Client: The target is a 3'-5' exonuclease domain-containing protein from Pentapetalae: MADQNGVPVWMRNRSNPLATTTVVDYNIRNSTYNLYDVTFEAHNIHTLVTHHPSQVDRWLSNNAGGRRQGLMVGLDIEWRPNTQPNTQNPVATLQLCVGHACLIFQIIHSPFFSHSLDSFLQDPNVTFFGVGIRADVEKLFQDYGLYVANVYDLRSLAGDRGYPHLRQAGLKTLCLHVLGVDVEKPQRITRSFWDNTRLTAEQVQYASLDAFLSYEIGRRLM

The starting nanobody, numbered sequentially along its chain, is: DVQLVESGGGVVQPGGSLRLSCVASGYTSSSYIDGWYRQAPGKEREKVAHINREGDTNYADSAKGRFTISRDESKNTVYLQMNSLRPEDTAAYYCRAFDEDIWELYWGQGTLVTVSS

Backbone model:
């Protein structure tokens, strides 16, 4: 039930607690990947971090290898913030989330692209969700020639599903409206060095959560 | 309505070279030819080379060092120079165009490349 301004009743009470989020690093001793579990509220997100196309192929086979009609995916990217005029740092990481499975692909450290990733992203039967997702997929195309065929910006989706006041909202606001929890987005992490060869547990936690929220919010609003 | 016409395919012996051309007609200011793909019988279509609007290039691992994508803006044409051809390069080659305003891809009809002794 919502009030006359379209605000759900549970949102009128600003006592909603900050979301509980934790990360467990499995410290896999392998040169091509590592594994993490990221807990967000009652959700447990299983995250693969890799720079190697073969691990991306395996992740896609395991999590998106079936019939793709109507498949929903959370998509996000990170890059090292530009610190000098006219500098364009390339996308450093590409995150994909399907259900509770998350991939963090350190694309900047990959020597070549994955054919299965290329095929997956351009599959029109797959819907990719994100906030400001057009800018993200434009950057992916410019930096790596990756074409993402079918996107749905969460702001537009919220508006199309009866929340016109959310058409300009960020992910934090969408999370509060749709999931009823508040999430932190500390600038120390959002503006960190995403192009380092090893990501910190805090970076993995942040990137996994953003991709998962994009997936889960999109799923709820569809 | 953007239409793409590939040419330059044919039969060549291993180690040989071919130059593929892709010409766009029905051109809009928001579209450009952005790459080459290929499809061998019984296989999925795969990327061979990409060129963005700024002219930056990217290649499939199988094409690196042997193939070169280039653009001639004056002729609205994109080329694929293929050197050191191998039998496994045998495929139908398709050029692709991208329209950045409507976020859509367009495909040519393909040109056949056969590498055989």
């Amino acid at each position: 039930m919502a009030d006359q301004n379209g605000v759900p009743v549970w949102m009128r009470n600003r006592s909603n607690p900050l979301a509980t989020t934790t990360v467990v690093d499995y410290n896999i001793r392998n040169s091509t990947y590592n594994l993490y579990d990221v807990t967000f509220e009652a959700h447990n997100i299983h995250t693969l971090v890799t720079h190697h196309p073969s691990q991306v192929d395996r992740w896609l086979s395991n999590n998106a290898g079936g019939r793709r009609q109507g498949l929903m995916v959370g998509l996000d990217i990170e890059w090292r913030p530009n610190t000098q005029p006219n500098t364009q740092n390339p996308v450093a990481t590409l995150q994909l989330c399907v259900g509770h499975a998350c991939l963090i692909f350190q694309i900047i450290h990959s020597p070549f692209f994955s054919h299965s990733l290329d095929s997956f992203l351009q599959d029109p039967n797959v819907t990719f969700f994100g906030v400001g997702i057009r800018a993200d997929v434009e950057k992916l195309f410019q930096d790596y020639g990756l074409y993402v065929a079918n996107v749905y910006d969460l702001r537009s989706l919220a508006g199309d599903r009866g929340y016109p006041h959310l058409r300009q909202a960020g992910l934090k606001t969408l999370c509060l409206h749709v999931l009823g929890v508040d999430v932190e987005k500390p600038q120390r992490i959002t503006r960190s060095f995403w192009d380092n060869t090893r990501l910190t547990a805090e970076q993995v936690q942040y990137a996994s959560l953003d991709a998962f929220l994009s997936y889960e919010i999109g799923r709820r609003l569809m | 309505d953007v239409q793409l016409v590939e040419s330059g395919g044919g039969v060549v012996q291993p180690g040989g070279s071919l130059r593929l051309s892709c010409v766009a007609s029905g051109y809009t200011s928001s579209s450009y030819i952005d790459g080459w793909y290929r499809q061998a019988p019984g296989k999925e279509r795969e990327k061979v080379a990409h060129i963005n609007r700024e002219g930056d290039t990217n290649y499939a691992d199988s094409a690196k060092g042997r193939f070169t994508i280039s653009r001639d803006e004056s002729k609205n044409t994109v080329y694929l120079q293929m050197n050191s051809l191998r039998p496994e390069d045998t495929a139908a080659y398709y050029c692709r165009a991208f329209d950045e305003d409507i976020w859509e891809l367009y495909w040519g009809q393909g040109t056949l490349v056969t590498v055989s002794s």

Consultant: All structures and binding outcomes here are computer predictions, not measurements.

Client: Is binding increased, decreased or unchanged by W103I, in the binder's CDR3?

Consultant: Predicted binding is greatly decreased, so the starting design remains the baseline. Trp103 lies against the target's Arg134, Val137, Glu138 and Tyr147. It hydrogen-bonds to the target's Val148 backbone and, through its own backbone, to Tyr147. With isoleucine, no reliable bound arrangement emerges, which suggests that the large ring is an anchor.

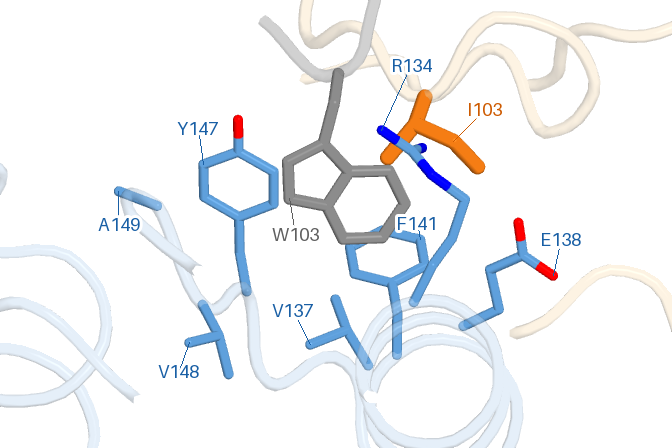
W103I near target Arg134, Val137, Glu138 and Tyr147, with the old side chain gray, the new one orange and target residues blue. Dashes in these pictures mark polar contacts in a single prediction; some don't hold up in repeat predictions, and the text doesn't count them.

Client: In what direction, if any, does N58R in CDR2 move binding?

Consultant: Sharply upward, by prediction, and this variant becomes the baseline. Asn58 touches the target's Phe113, while Arg58 reaches Tyr144 as well. Arginine's long chain and flat guanidinium group probably suit these aromatic neighbours.

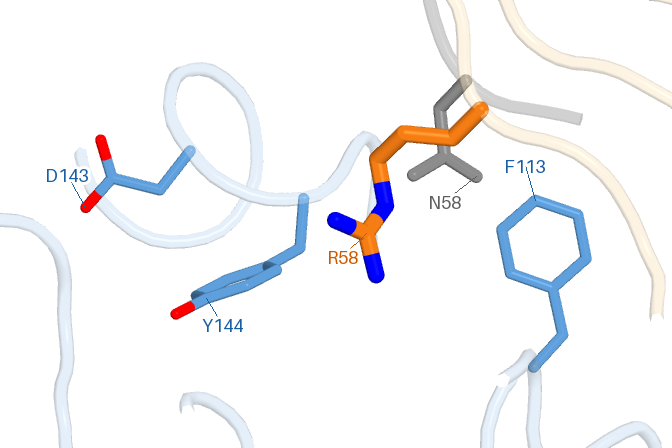
N58R beside target Phe113, Asp143 and Tyr144.

Client: What does W103Y do to complex formation?

Consultant: Complex formation is predicted to be favoured, and the mutation is kept. Tyr103 holds the same packing partners and the bond to the target's Val148 backbone, though its backbone bond to Tyr147 goes. Elsewhere, binder Glu54 loses a hydrogen bond to target Gln142, but binder His50 now meets target Tyr144, and binder Arg96 and Leu105 meet target Phe141. The smaller ring may let its neighbours settle closer.

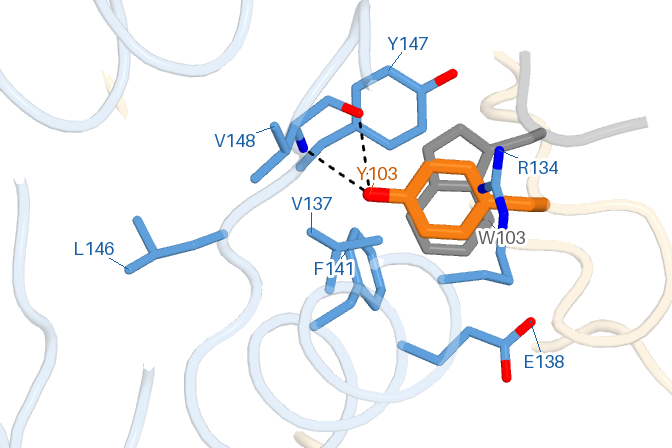
W103Y among target Arg134, Val137, Glu138, Tyr147 and Val148.

Client: Does the N52H variant, in CDR2, lose or gain affinity relative to the baseline?

Consultant: Neither: predicted affinity is about the same, so Asn52 stays. In the baseline it only grazes the target's Gln142. Histidine hydrogen-bonds to that residue's backbone, but binder His50 stops resting on target Gly145, and the changes may cancel.

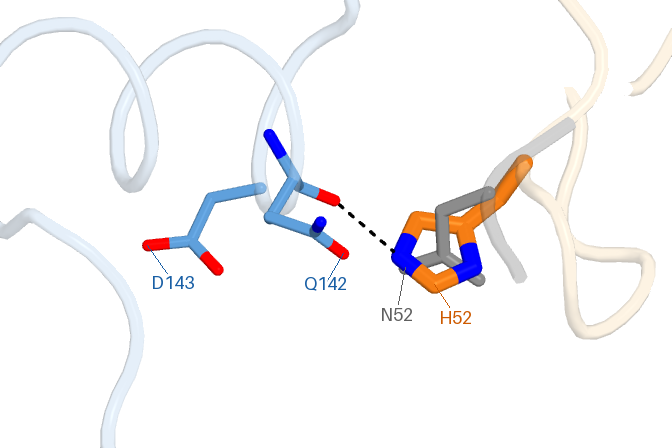
N52H next to target Gln142 and Asp143.

Client: How would you classify the effect of Y103F on binding?

Consultant: As a predicted decrease, so Tyr103 stays. Phenylalanine covers the same target residues and regains the backbone bond to Tyr147, but loses the bond to Val148. Tyrosine's hydroxyl, the only chemical difference between them, appears to be useful.

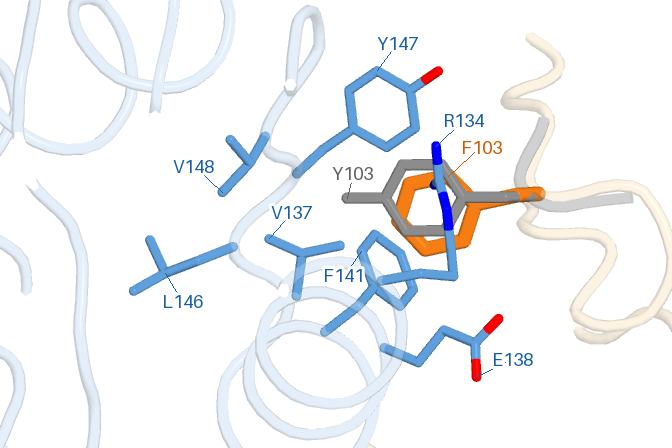
Y103F with target Arg134, Val137, Glu138, Tyr147 and Val148.

Client: Which way, if any, does binding move with R96M in CDR3?

Consultant: Steeply downward in the prediction, and Arg96 is retained. Methionine still touches the target's Phe141 but cannot replace arginine's hydrogen bond to the Gly145 backbone. Binder Tyr37 also parts from target Asp118, and binder Tyr103 from target Arg134. New contacts from other binder residues to the target's Tyr144, Asp143 and Arg134 evidently do not compensate. This position seems to need a polar tip as well as length.

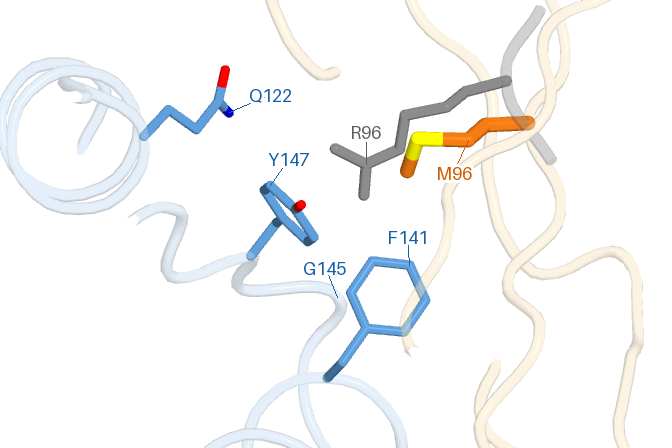
R96M near target Phe141, Gly145 and Tyr147.

Client: What outcome do you expect for complex formation with L105M, also in CDR3?

Consultant: It is predicted to be strongly disfavoured, leaving the baseline as it is. Both side chains sit against the target's Phe141 and Tyr147. Binder Lys47 gains a hydrogen bond to the target's Tyr144 backbone, while binder Tyr37 loses its packing against target Asp118. These shifts do not explain so large a drop, though branched leucine may fit better than flexible methionine.

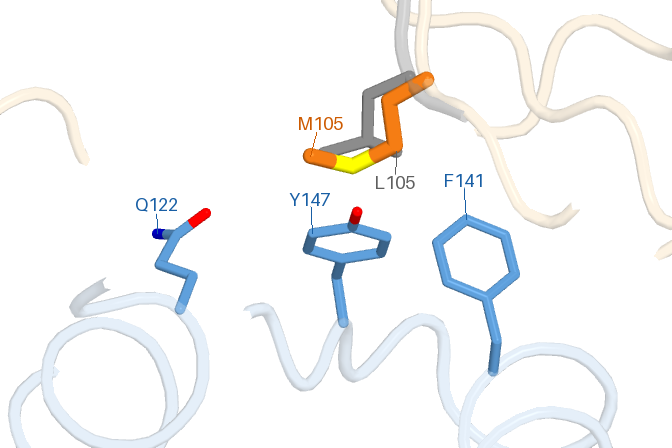
L105M beside target Gln122, Phe141 and Tyr147.

Client: Is affinity gained or lost with Y103L?

Consultant: Much of the predicted affinity is lost, so tyrosine stays. Leucine still reaches the target's Arg134 and Glu138, but gives up the packing on Val137 and Tyr147 and the bond to Val148. Its backbone bonds to target Tyr147, and that of binder Asp101 to target Arg134. Hydrophobicity alone seems a poor substitute for a broad ring.

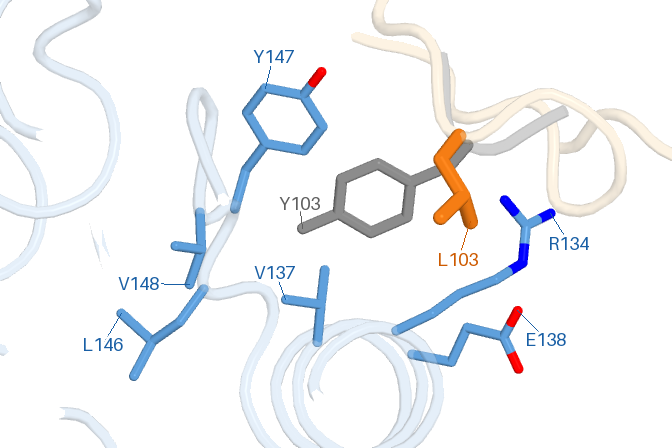
Y103L among target Arg134, Val137, Glu138 and Tyr147.

Client: Does E54R, in CDR2, leave binding increased, decreased or unchanged?

Consultant: Increased, as modelled, and Arg54 joins Arg58 and Tyr103 in the baseline. Glu54 has no lasting contact with the target, whereas arginine forms a salt bridge with its Asp143. Reversing the charge plausibly suits that acidic neighbour. Binder Arg58 also gains a hydrogen bond to the target's Ser110 backbone, and the backbones of binder Tyr59 and target Phe113 pair up, although binder Tyr37 loses packing against target Asp118.

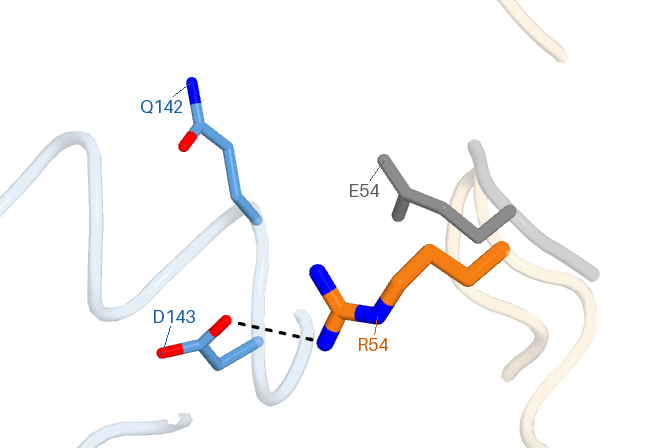
E54R next to target Gln142 and Asp143.

Client: In which direction, if any, does Y103W take binding on this baseline?

Consultant: Downward, by prediction, so Tyr103 is kept. Tryptophan makes all of tyrosine's contacts and adds a backbone bond to target Tyr147, while binder Tyr37 gains a bond to target Gln122. However, CDR2 loses the Arg54 salt bridge and the hydrogen bonds from His50 and Arg58 to the target backbone. The bulkier ring may shift the whole binder, so a good local fit can carry a distant cost.

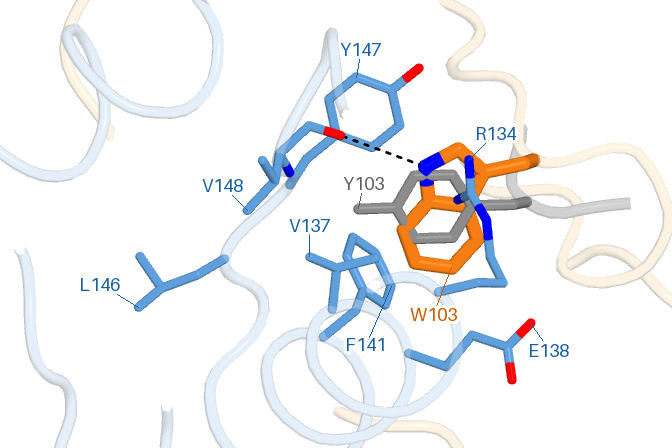
Y103W with target Arg134, Val137, Glu138, Tyr147 and Val148.

Client: How does L105F affect complex formation?

Consultant: Formation is predicted to be heavily disfavoured, and Leu105 remains. Leucine touches both Phe141 and Tyr147 on the target, but phenylalanine keeps only Phe141. Binder Asp34 comes away from Phe141, and binder Tyr37 and His50 lose their bonds to target Asp118 and Gly145, respectively. Together with L105M, this suggests a site that selects for leucine's shape.

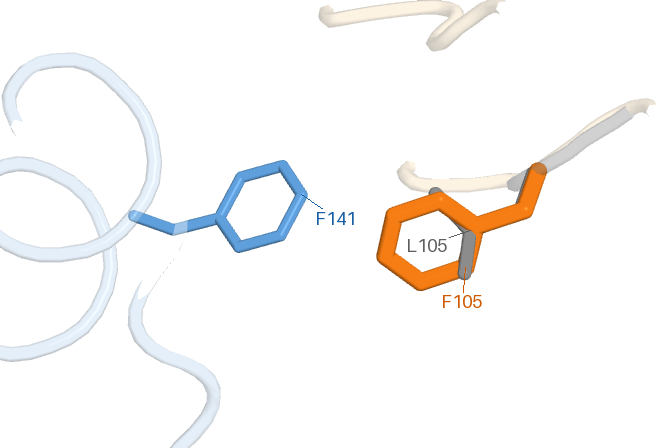
L105F beside target Phe141, with the old binder laid onto the new pose.

Client: Does the Y103G variant gain or lose affinity against the baseline?

Consultant: It is expected to lose a great deal, and is set aside. Glycine offers only a backbone bond to the target's Tyr147. All the ring's packing disappears, along with the bond to target Val148 and binder Tyr37's bond to target Asp118. Glycine may also loosen the loop.

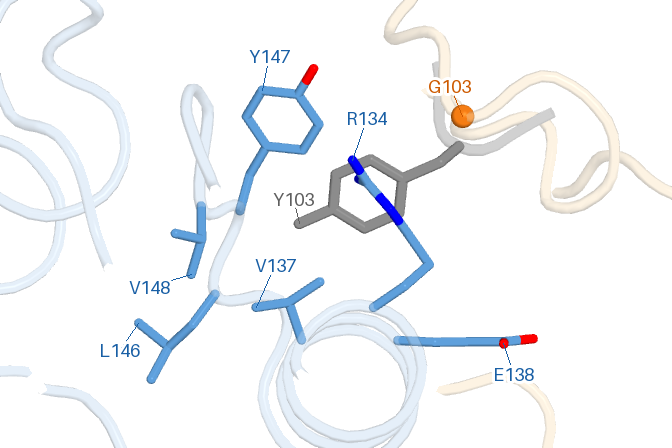
Y103G near target Arg134, Val137, Glu138 and Tyr147.

Client: And how would you classify binding with Y103S?

Consultant: Greatly decreased in the prediction, so the baseline holds. Serine likewise trades tyrosine's contacts for a backbone bond to target Tyr147, this time with no changes elsewhere. A hydroxyl apparently helps little without a ring to cover the surface and carry it out to target Val148.

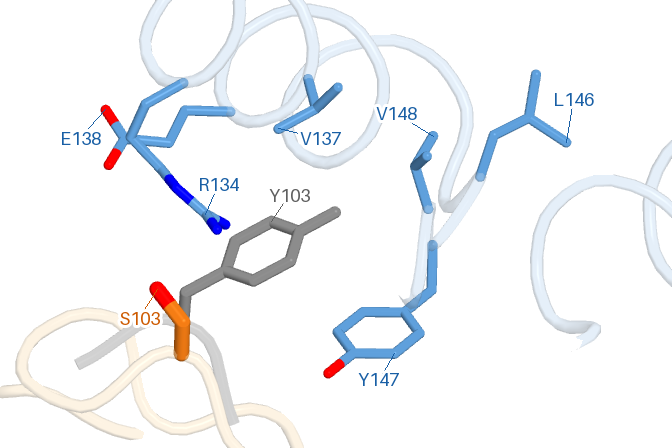
Y103S near target Val137, Glu138, Tyr147 and Val148.

Client: Where does F98R, in CDR3, move binding, if anywhere?

Consultant: Far downward, as computed, and Phe98 stays. Phenylalanine contacts the target's Phe141 and Tyr147, while arginine keeps only Phe141. Binder Tyr37 loses its bond to target Asp118, and binder Tyr103 its contact with target Arg134, although binder Lys47 and Arg54 find new bonds to the target backbone. A charge is probably a poor replacement within this aromatic cluster.

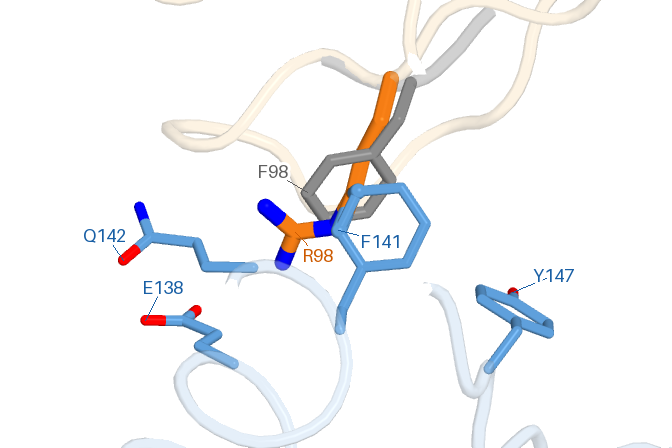
F98R among target Glu138, Phe141, Gln142 and Tyr147.

Client: What is the outlook for complex formation with F98V?

Consultant: It is predicted to be disfavoured, so this mutation is dropped too. Valine also keeps target Phe141 and loses Tyr147. The binder's Asp34 and Arg96 leave Phe141, and its Tyr37 loses the Asp118 bond, while its Glu100 and Tyr103 pick up target Gln142 and Phe141, respectively. Staying nonpolar may make valine less damaging than arginine, but it seems too short to span both target rings.

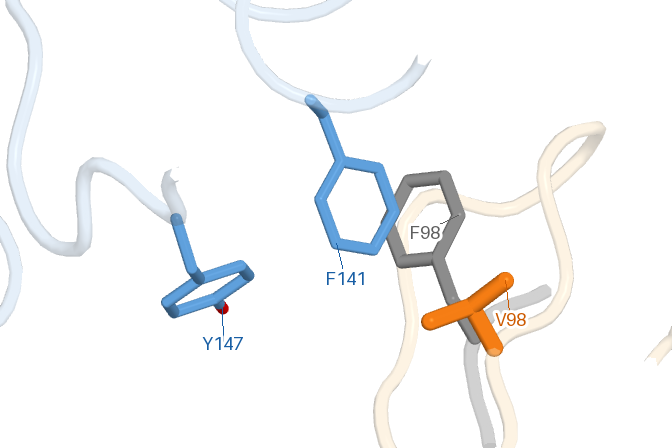
F98V beside target Phe141 and Tyr147.

Client: Does D34W, in CDR1, bring a loss or a gain in affinity?

Consultant: A large predicted loss, so Asp34 is retained. Aspartate rests against the target's Phe141, and with tryptophan the binder cannot be placed with any certainty. Crowding is a plausible cause, but there are no dependable contacts to confirm it.

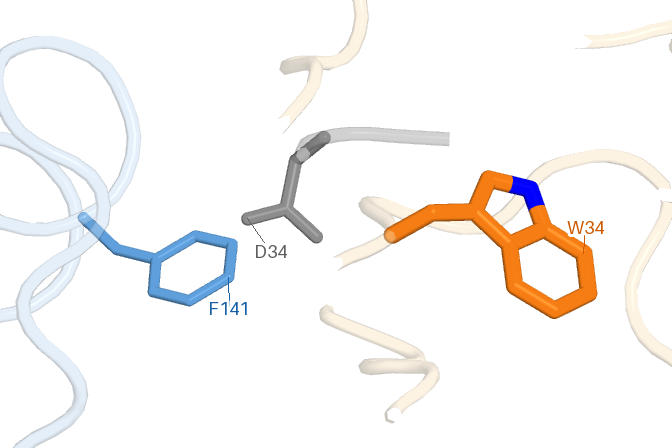
D34W next to target Phe141.

Client: Which design is best overall?

Consultant: The one carrying N58R, W103Y and E54R. It is predicted to bind far better than the start, with a confidently modelled interface: DVQLVESGGGVVQPGGSLRLSCVASGYTSSSYIDGWYRQAPGKEREKVAHINRRGDTRYADSAKGRFTISRDESKNTVYLQMNSLRPEDTAAYYCRAFDEDIYELYWGQGTLVTVSS

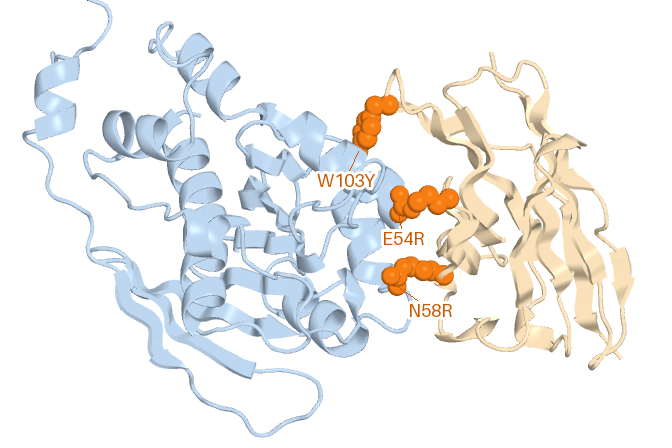
The whole final complex, with the target pale blue, the binder pale orange and the side chains changed by N58R, W103Y and E54R as orange spheres.

Client: What does this target want from a binder?

Consultant: The predictions favour a closely fitted CDR3 around the target's Phe141 and Tyr147. On the binder, that means an aromatic ring at 98, leucine at 105 and arginine at 96, which both packs and bonds to the target's Gly145 backbone. Position 103 does best with a ring bearing a hydrogen-bond donor for target Val148, with tyrosine ahead of the bulkier tryptophan.

In CDR2, they favour arginine at 58, against the target's Phe113 and Tyr144, and at 54, opposite its Asp143. Binder His50 and Tyr59 add contacts nearby, while framework residues Tyr37, Glu46, Lys47, Asp61 and Lys64 engage the target between Pro111 and Asp118, though none of these positions is tested by mutation.

The predictions argue against small or aliphatic residues at binder position 103, arginine or valine at 98, methionine at 96, methionine or phenylalanine at 105, and tryptophan at 34. They favour mutations that add a contact while leaving the rest of the interface largely seated.